The surface this binder covers is a patch of aromatic and aliphatic side chains, spread over strands and neighboring helices and bordered by acidic loops. It belongs to a protein from Lactobacillaceae that contains a HicB-like antitoxin domain, and the sequence used may be just one domain of it. All structures and outcomes here are computed predictions; none comes from an assay.

Target: MTIVTYPIILHPETIGGYSVEVPDIAGGSWTQGETVGEAIAMAQDLIGTVLQNEEEFPEPTPITNLELREDDFSAFANVDLGEFRKTHATTDQPET

Starting design, a 69-residue minibinder: NLDLSPEEAMRRLYRALRKLVQAKTKEEAKEAFEEFQRYFNEYYDYFPEIMKEDAEDMYDIARAFYSML

The predicted pose of the binder on its target:
Amino acid sequence: MTIVTYPIILHPETIGGYSVEVPDIAGGSWTQGETVGEAIAMAQDLIGTVLQNEEEFPEPTPITNLELREDDFSAFANVDLGEFRKTHATTDQPET
Amino acid sequence: NLDLSPEEAMRRLYRALRKLVQAKTKEEAKEAFEEFQRYFNEYYDYFPEIMKEDAEDMYDIARAFYSML
């Protein structure tokens, strides 16, 4: 069982929803969601997708070291990579 | 008190949560958490449903951070 945890930054958007920054994944990655819950779920999916085939994982940035805009906030995204691999094995093969 | 728009009240929640995440002492964390709770309790009933869901999720985040201290 391999659980990874990374800090994420949620940026509220003027038009609604949240853009999400995941600074430690793929040299800085972005996703989005319409709600806080969806934004976190999308970040978890991004982390799992990038890391599911890796044996070594990037070191998380300490959450207190993140640069936040005035209205930004942070959360931790936890991903069980073992569970992620089980539930996403078939969705990566749409052309078989 | 109730002079804030739902959007501005939500910004007060964002900023309180930001302060909590960045707190360096238990005293700072307590102040930020209480600030979050005050705005949450004061404005929750006036938020549209989608904002209520976000406020609840942010409260869960705040509780998780505060419990680590």

Two binder helices meet this surface. On helix 1, R11, R15 and R18 face the target's L68–D72 loop, while Y14 and L17 lie against its F73. Helix 3 runs from I50 and D54, beside target T35, to F65 and M68, on target F76. Each variant is built on the best design so far, called the reference, and compared with it.

The first variant is R15H/D54F. Binder R15 forms salt bridges with target E70 and D71, while binder D54 hydrogen-bonds to target Y18 and the backbone of V36. In terms of predicted binding, the pair is a large step backward. No reliable pose emerges. Histidine is short and mostly neutral, and phenylalanine cannot replace aspartate's hydrogen bonds, so either edit could be responsible.

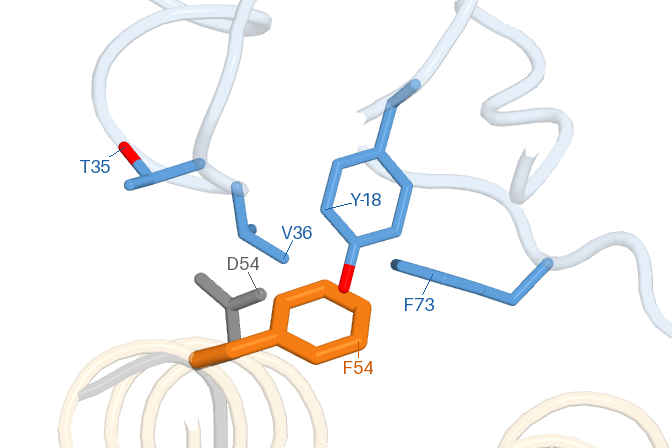
D54F laid onto the reference pose, with the old side chain gray, the new one orange, and target Y18, T35, V36 and F73 blue. Each close-up shows one of several predicted models, with close polar atoms joined by dashes; some don't hold up in repeat predictions, and the text doesn't count them.

I50K replaces a helix 3 residue that rests on target T35. Taken alone, this variant is predicted to bind more tightly than the reference. The lysine trades that contact for a salt bridge with target E34, which suggests that a long, positive side chain suits this acidic edge. I50K is carried forward.

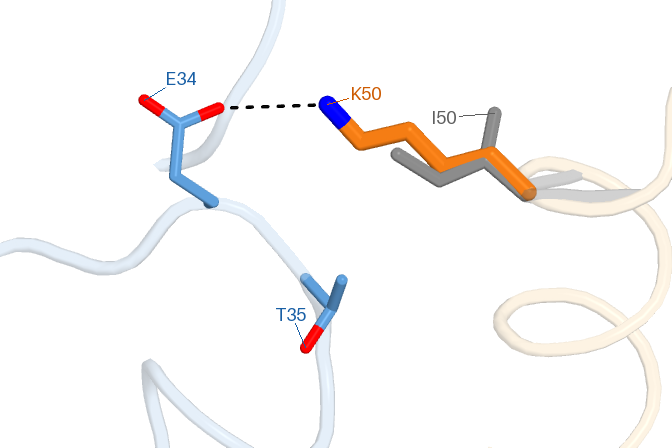
I50K beside target E34 and T35.

F65Y adds a hydroxyl to the helix 3 ring that lies against target I63, S74, A75 and F76. The edit leaves a much weaker binder in the prediction. Of those partners the tyrosine keeps only F76; elsewhere, binder I61 gains target I40, and binder R15 loses its packing against target E70. The hydroxyl probably keeps the ring from settling fully into this largely nonpolar site.

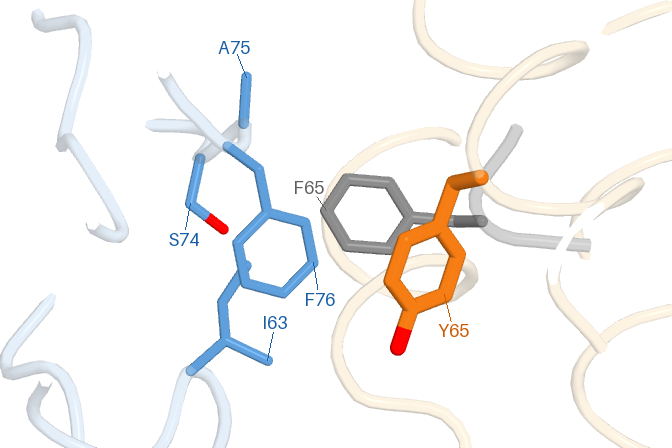
F65Y with target I63, S74, A75 and F76.

Y14L/L17I/R18D alters helix 1. Y14 contacts target P12, Y18, D71 and F73, hydrogen-bonding to Y18; L17 touches target F73; and R18 lies along target L68 and E70 and bonds to the R69 backbone. Placed in the reference, these edits seem strongly unfavorable to modelled binding. The binder cannot be placed with confidence. An aspartate facing an acidic loop and the loss of an aromatic ring are both plausible causes.

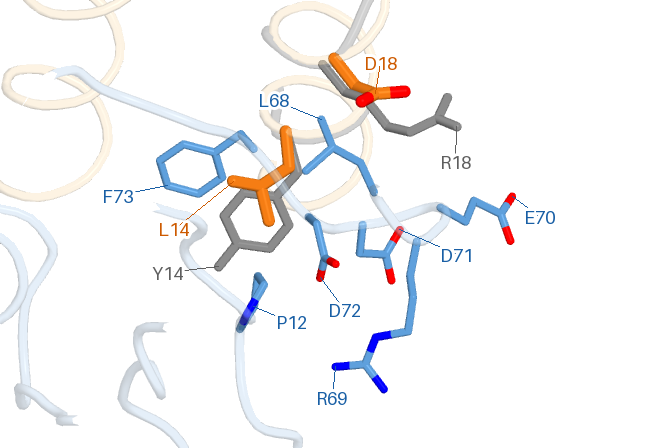
Y14L and R18D laid onto the reference pose, near target P12 and L68 through F73.

M58A trims a helix 3 side chain that touches target F73. The M58A form is predicted to grip the target far less tightly, and it has no dependable pose. The methionine likely fills space beside F73 that a methyl group cannot, though it may also support the binder's own fold.

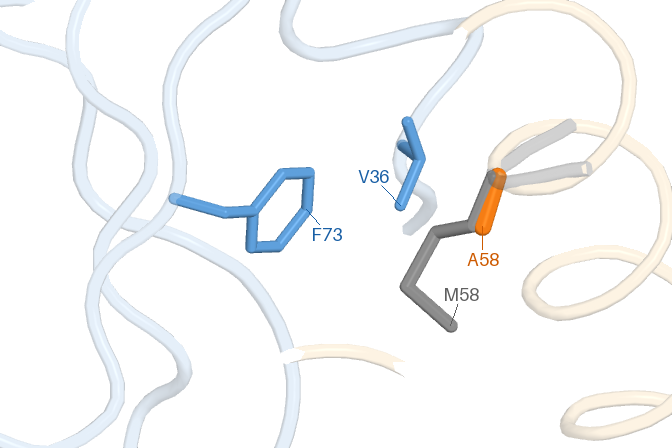
M58A near target V36 and F73.

V21I/P48S pairs an edit on helix 1, where V21 touches target I63 and S74, with one at a loop position that has no lasting target contact. For computed binding, this is an improvement over the reference. I21 now meets target F73 and S74, S48 remains free of the target, and binder K50 gains a hydrogen bond to the backbone of target E34. Better filling beside F73 is a reasonable explanation, but the loop edit may contribute. Both edits are kept.

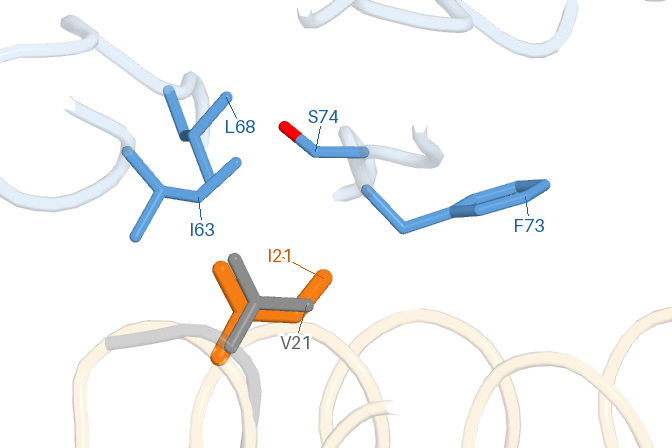
V21I among target I63, L68, F73 and S74.

Y14R/A62Q/F65Y changes the binder's ring beside target Y18, its ring on target I63 and S74–F76, and a helix 3 alanine with no steady contact. The variant is expected to bind far less tightly than the reference. R14 keeps target P12 and F73 but loses Y18 and D71. Y65 bonds to the backbone of target S74 but loses A75, and Q62 finds no partner. Binder R15 also loses its salt bridge to target D71, and K50 its backbone bond. One new hydrogen bond apparently cannot repay these losses.

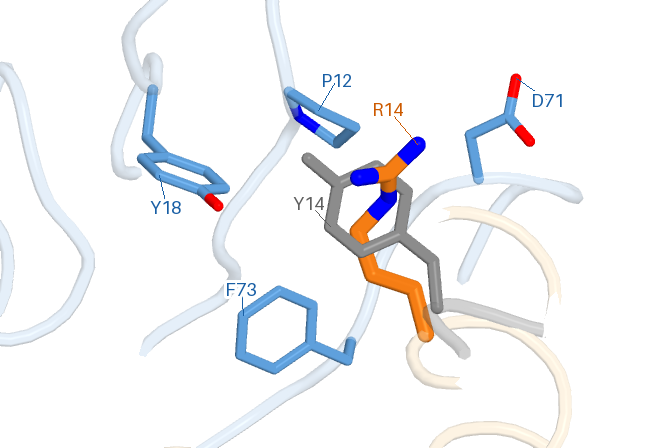
Y14R with target P12, Y18, D71 and F73.

Y14L/R18S replaces the tyrosine bonded to target Y18 and the arginine bonded to the backbone of target R69 and E70. The pair leaves the binder weaker by prediction. L14 still touches target P12, Y18 and F73, but makes no hydrogen bond. Binder S18 and Q22 find new backbone bonds in the acidic loop, while on helix 3, K50, D54 and M58 lose contacts with target E34, V36 and F73, respectively. The shorter side chains may let the binder shift toward the loop at the expense of helix 3.

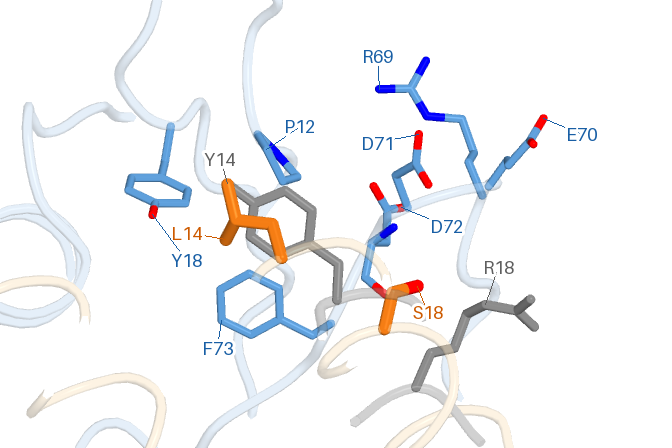
Y14L and R18S with target P12, Y18 and R69 through F73.

R11K/F65Y changes the arginine that pairs with target D71 in the starting design, along with the ring on target I63 and S74–F76. In the reference, this combination appears unfavorable to predicted binding. K11 only grazes target D71, and Y65 again bonds to the target's S74 backbone while losing A75. Lysine's shorter reach and a displaced ring may each cost something.

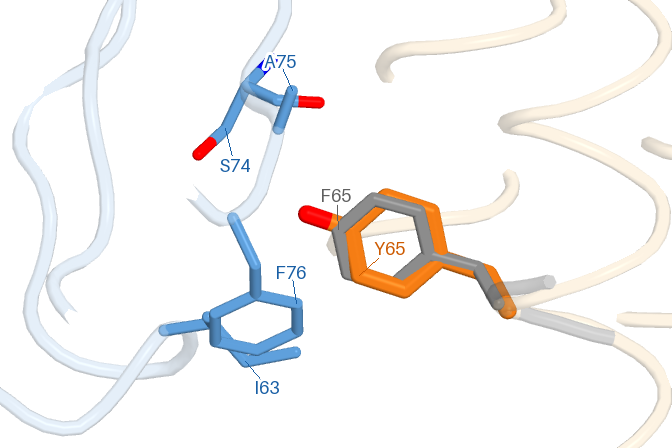
F65Y against target I63, S74, A75 and F76.

In I21L/E53L/D54F, the old I21 touches target F73 and S74, E53 brushes target T35, and D54 bonds to target Y18 and V36. This form is computed to hold the target much less tightly. Its pose is uncertain. Loss of the aspartate's hydrogen bonds is a likely cause, although the other edits cannot be cleared.

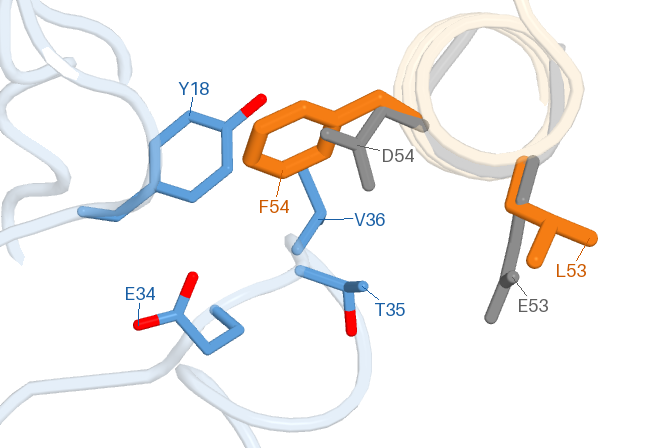
D54F and E53L laid onto the reference pose, by target Y18, E34, T35 and V36.

L17F/R18H edits neighbors on helix 1, one touching target F73 and the other holding the backbone of target R69 and E70. In modelled binding, it is a long step backward. No convincing complex forms. Phenylalanine may crowd F73, and histidine may fall short of the loop.

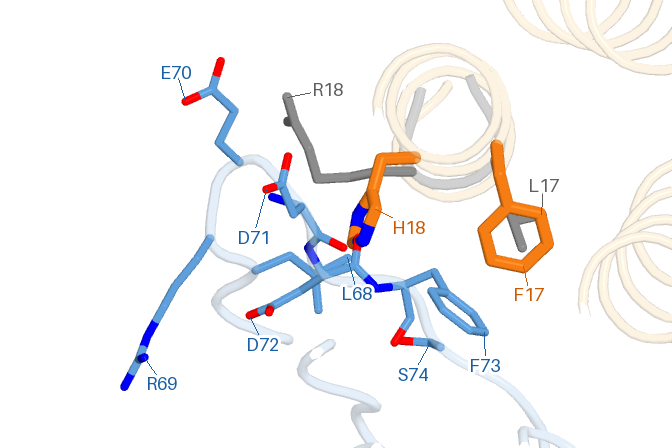
R18H and L17F laid onto the reference pose, with target L68 through S74.

S5T/M51Q/A64T changes one loop residue and two on helix 3, none in steady contact with the target. Taken together, these edits are predicted to tighten binding. The new residues make no steady contacts either, so the interface does not explain the gain. All three pass into the reference.

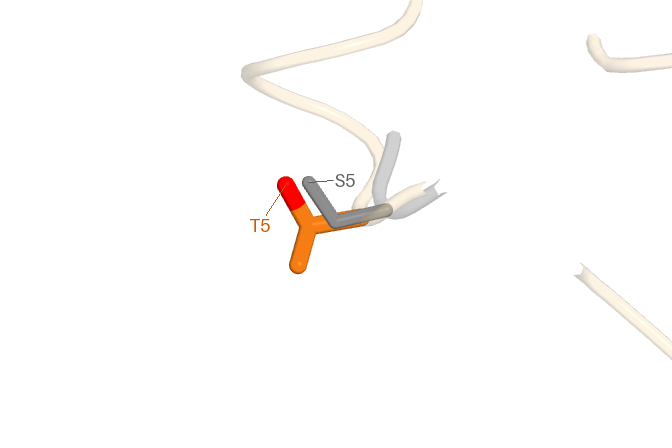
S5T, with no target residue close enough to draw.

K50S/D54Q acts on helix 3, where K50 now rests on target T35 and bonds to the E34 backbone, and D54 links target Y18 and V36. The edits leave a far weaker predicted binder, without a trustworthy pose. Serine probably cannot reach as lysine does, and glutamine, though polar, has neither the length nor the charge of aspartate.

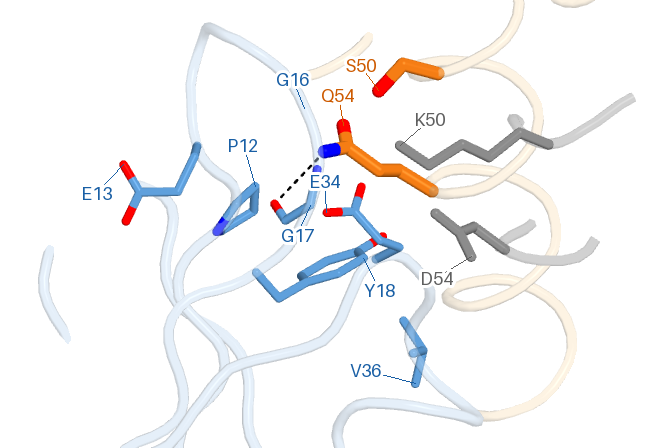
D54Q and K50S near target residues including Y18, E34 and V36.

D3N removes a charge from a binder loop position with no lasting target contact. It seems inconsequential for computed binding. The asparagine does not engage the target either, and the reference keeps D3.

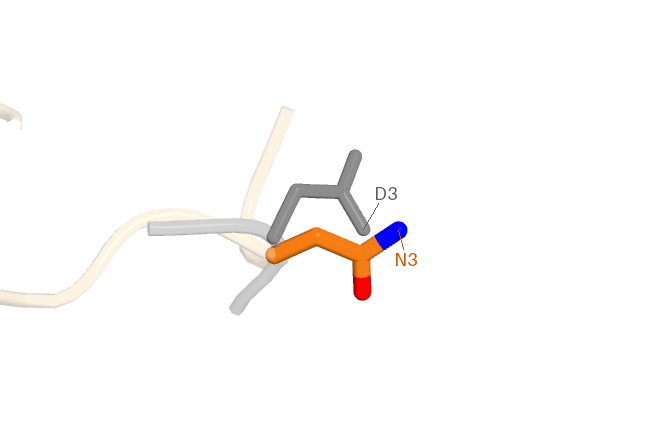
D3N, with no target residue within drawing range.

Y14F/R15E/I21L removes the hydroxyl from the ring bonded to target Y18, reverses the charge paired with target E70 and D71, and reshapes the side chain on target F73 and S74. This form is expected to grip far less tightly. The prediction settles on no clear pose. Repulsion between E15 and the acidic loop is a natural suspect, but it is not tested alone.

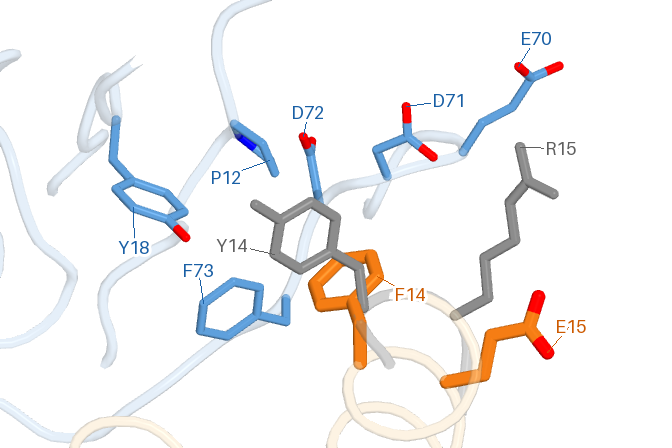
Y14F and R15E with target P12, Y18 and E70 through F73.

D54M/F65Q replaces the binder's hydrogen-bonding partner for target Y18 and V36, and its ring on target I63 and S74–F76. In terms of predicted binding, this is a major setback. The binder has no reliable placement. Both edits plausibly mismatch their sites, one putting a nonpolar group against hydrogen-bond donors and the other an amide against nonpolar surface.

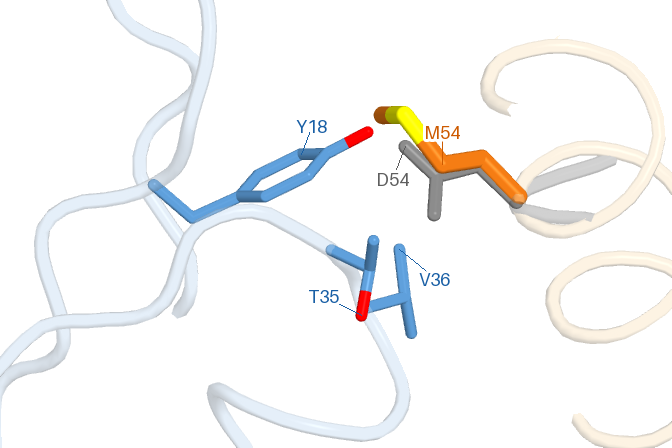
D54M laid onto the reference pose, beside target Y18, T35 and V36.

R63K/L69Q changes a helix 3 residue and the binder's last residue, neither of which steadily touches the target. The variant is modelled to bind more tightly than the reference. K63 and Q69 also stay out of the interface, so contacts offer no reason. Both edits are carried forward.

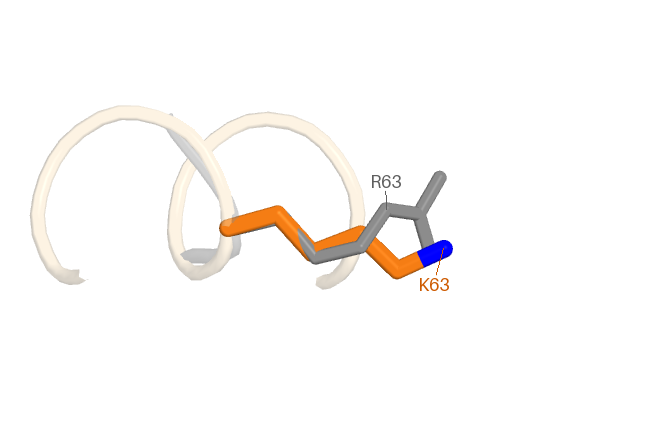
R63K, with no target residue near enough to show.

In Q22S/I61V/F65Y, the old Q22 touches target L68, I61 lies on target F73 and A75, and F65 covers target I63 and S74–F76. The edits leave the binder much weaker in the prediction, and its position is unresolved. Two shortened side chains may thin the packing, adding to the cost seen with F65Y alone.

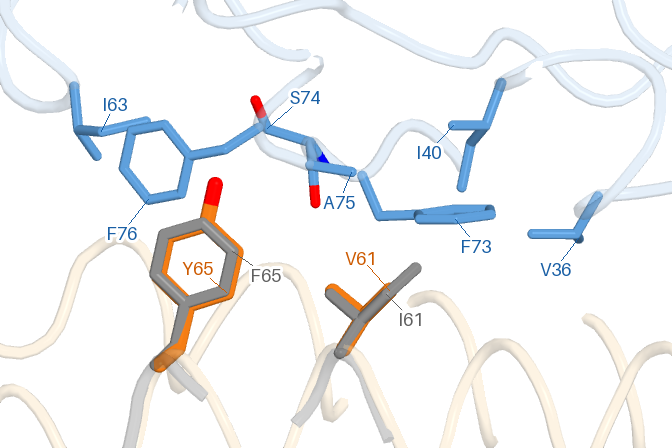
F65Y and I61V laid onto the reference pose, with target V36, I40, I63 and F73 through F76.

The best design overall carries S5T/V21I/P48S/I50K/M51Q/R63K/A64T/L69Q. It is predicted to bind far better than the start, through a confidently modelled interface.

Final design: NLDLTPEEAMRRLYRALRKLIQAKTKEEAKEAFEEFQRYFNEYYDYFSEKQKEDAEDMYDIAKTFYSMQ

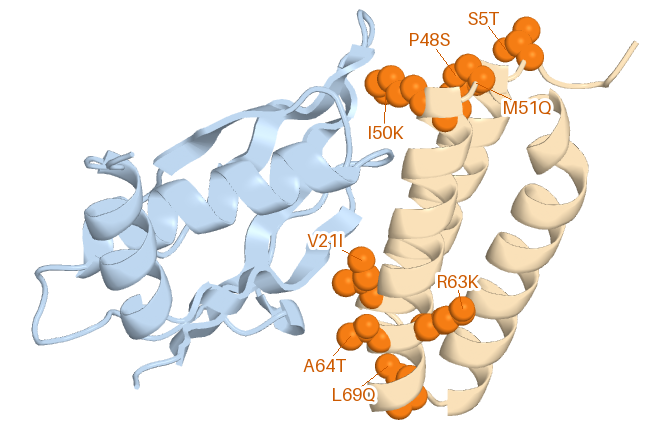
The whole final complex, with the target pale blue, the binder pale orange, and side chains that differ from the start as orange spheres.

The predictions favor a binder that surrounds target F73 with close-fitting, largely nonpolar side chains, here Y14, L17, I21, M58 and I61, and continues along the strand with F65 and M68. The clearest evidence comes from single edits: position 58 needs more than alanine, and position 65 prefers phenylalanine to tyrosine.

Around that core, they favor specific polar partners: tyrosine at binder position 14 and aspartate at 54 to hydrogen-bond with target Y18, arginines at 11, 15 and 18 along the acidic loop, and lysine at 50 beside target E34. Every variant that changes position 11, 14, 15, 18 or 54 fares worse, though always in company with other edits. On that evidence, avoid acidic or shortened side chains facing the loop, replacements for D54, and lost bulk or added polarity in the core. Positions outside the interface are more tolerant, and editing them can bring predicted gains that the contacts do not explain.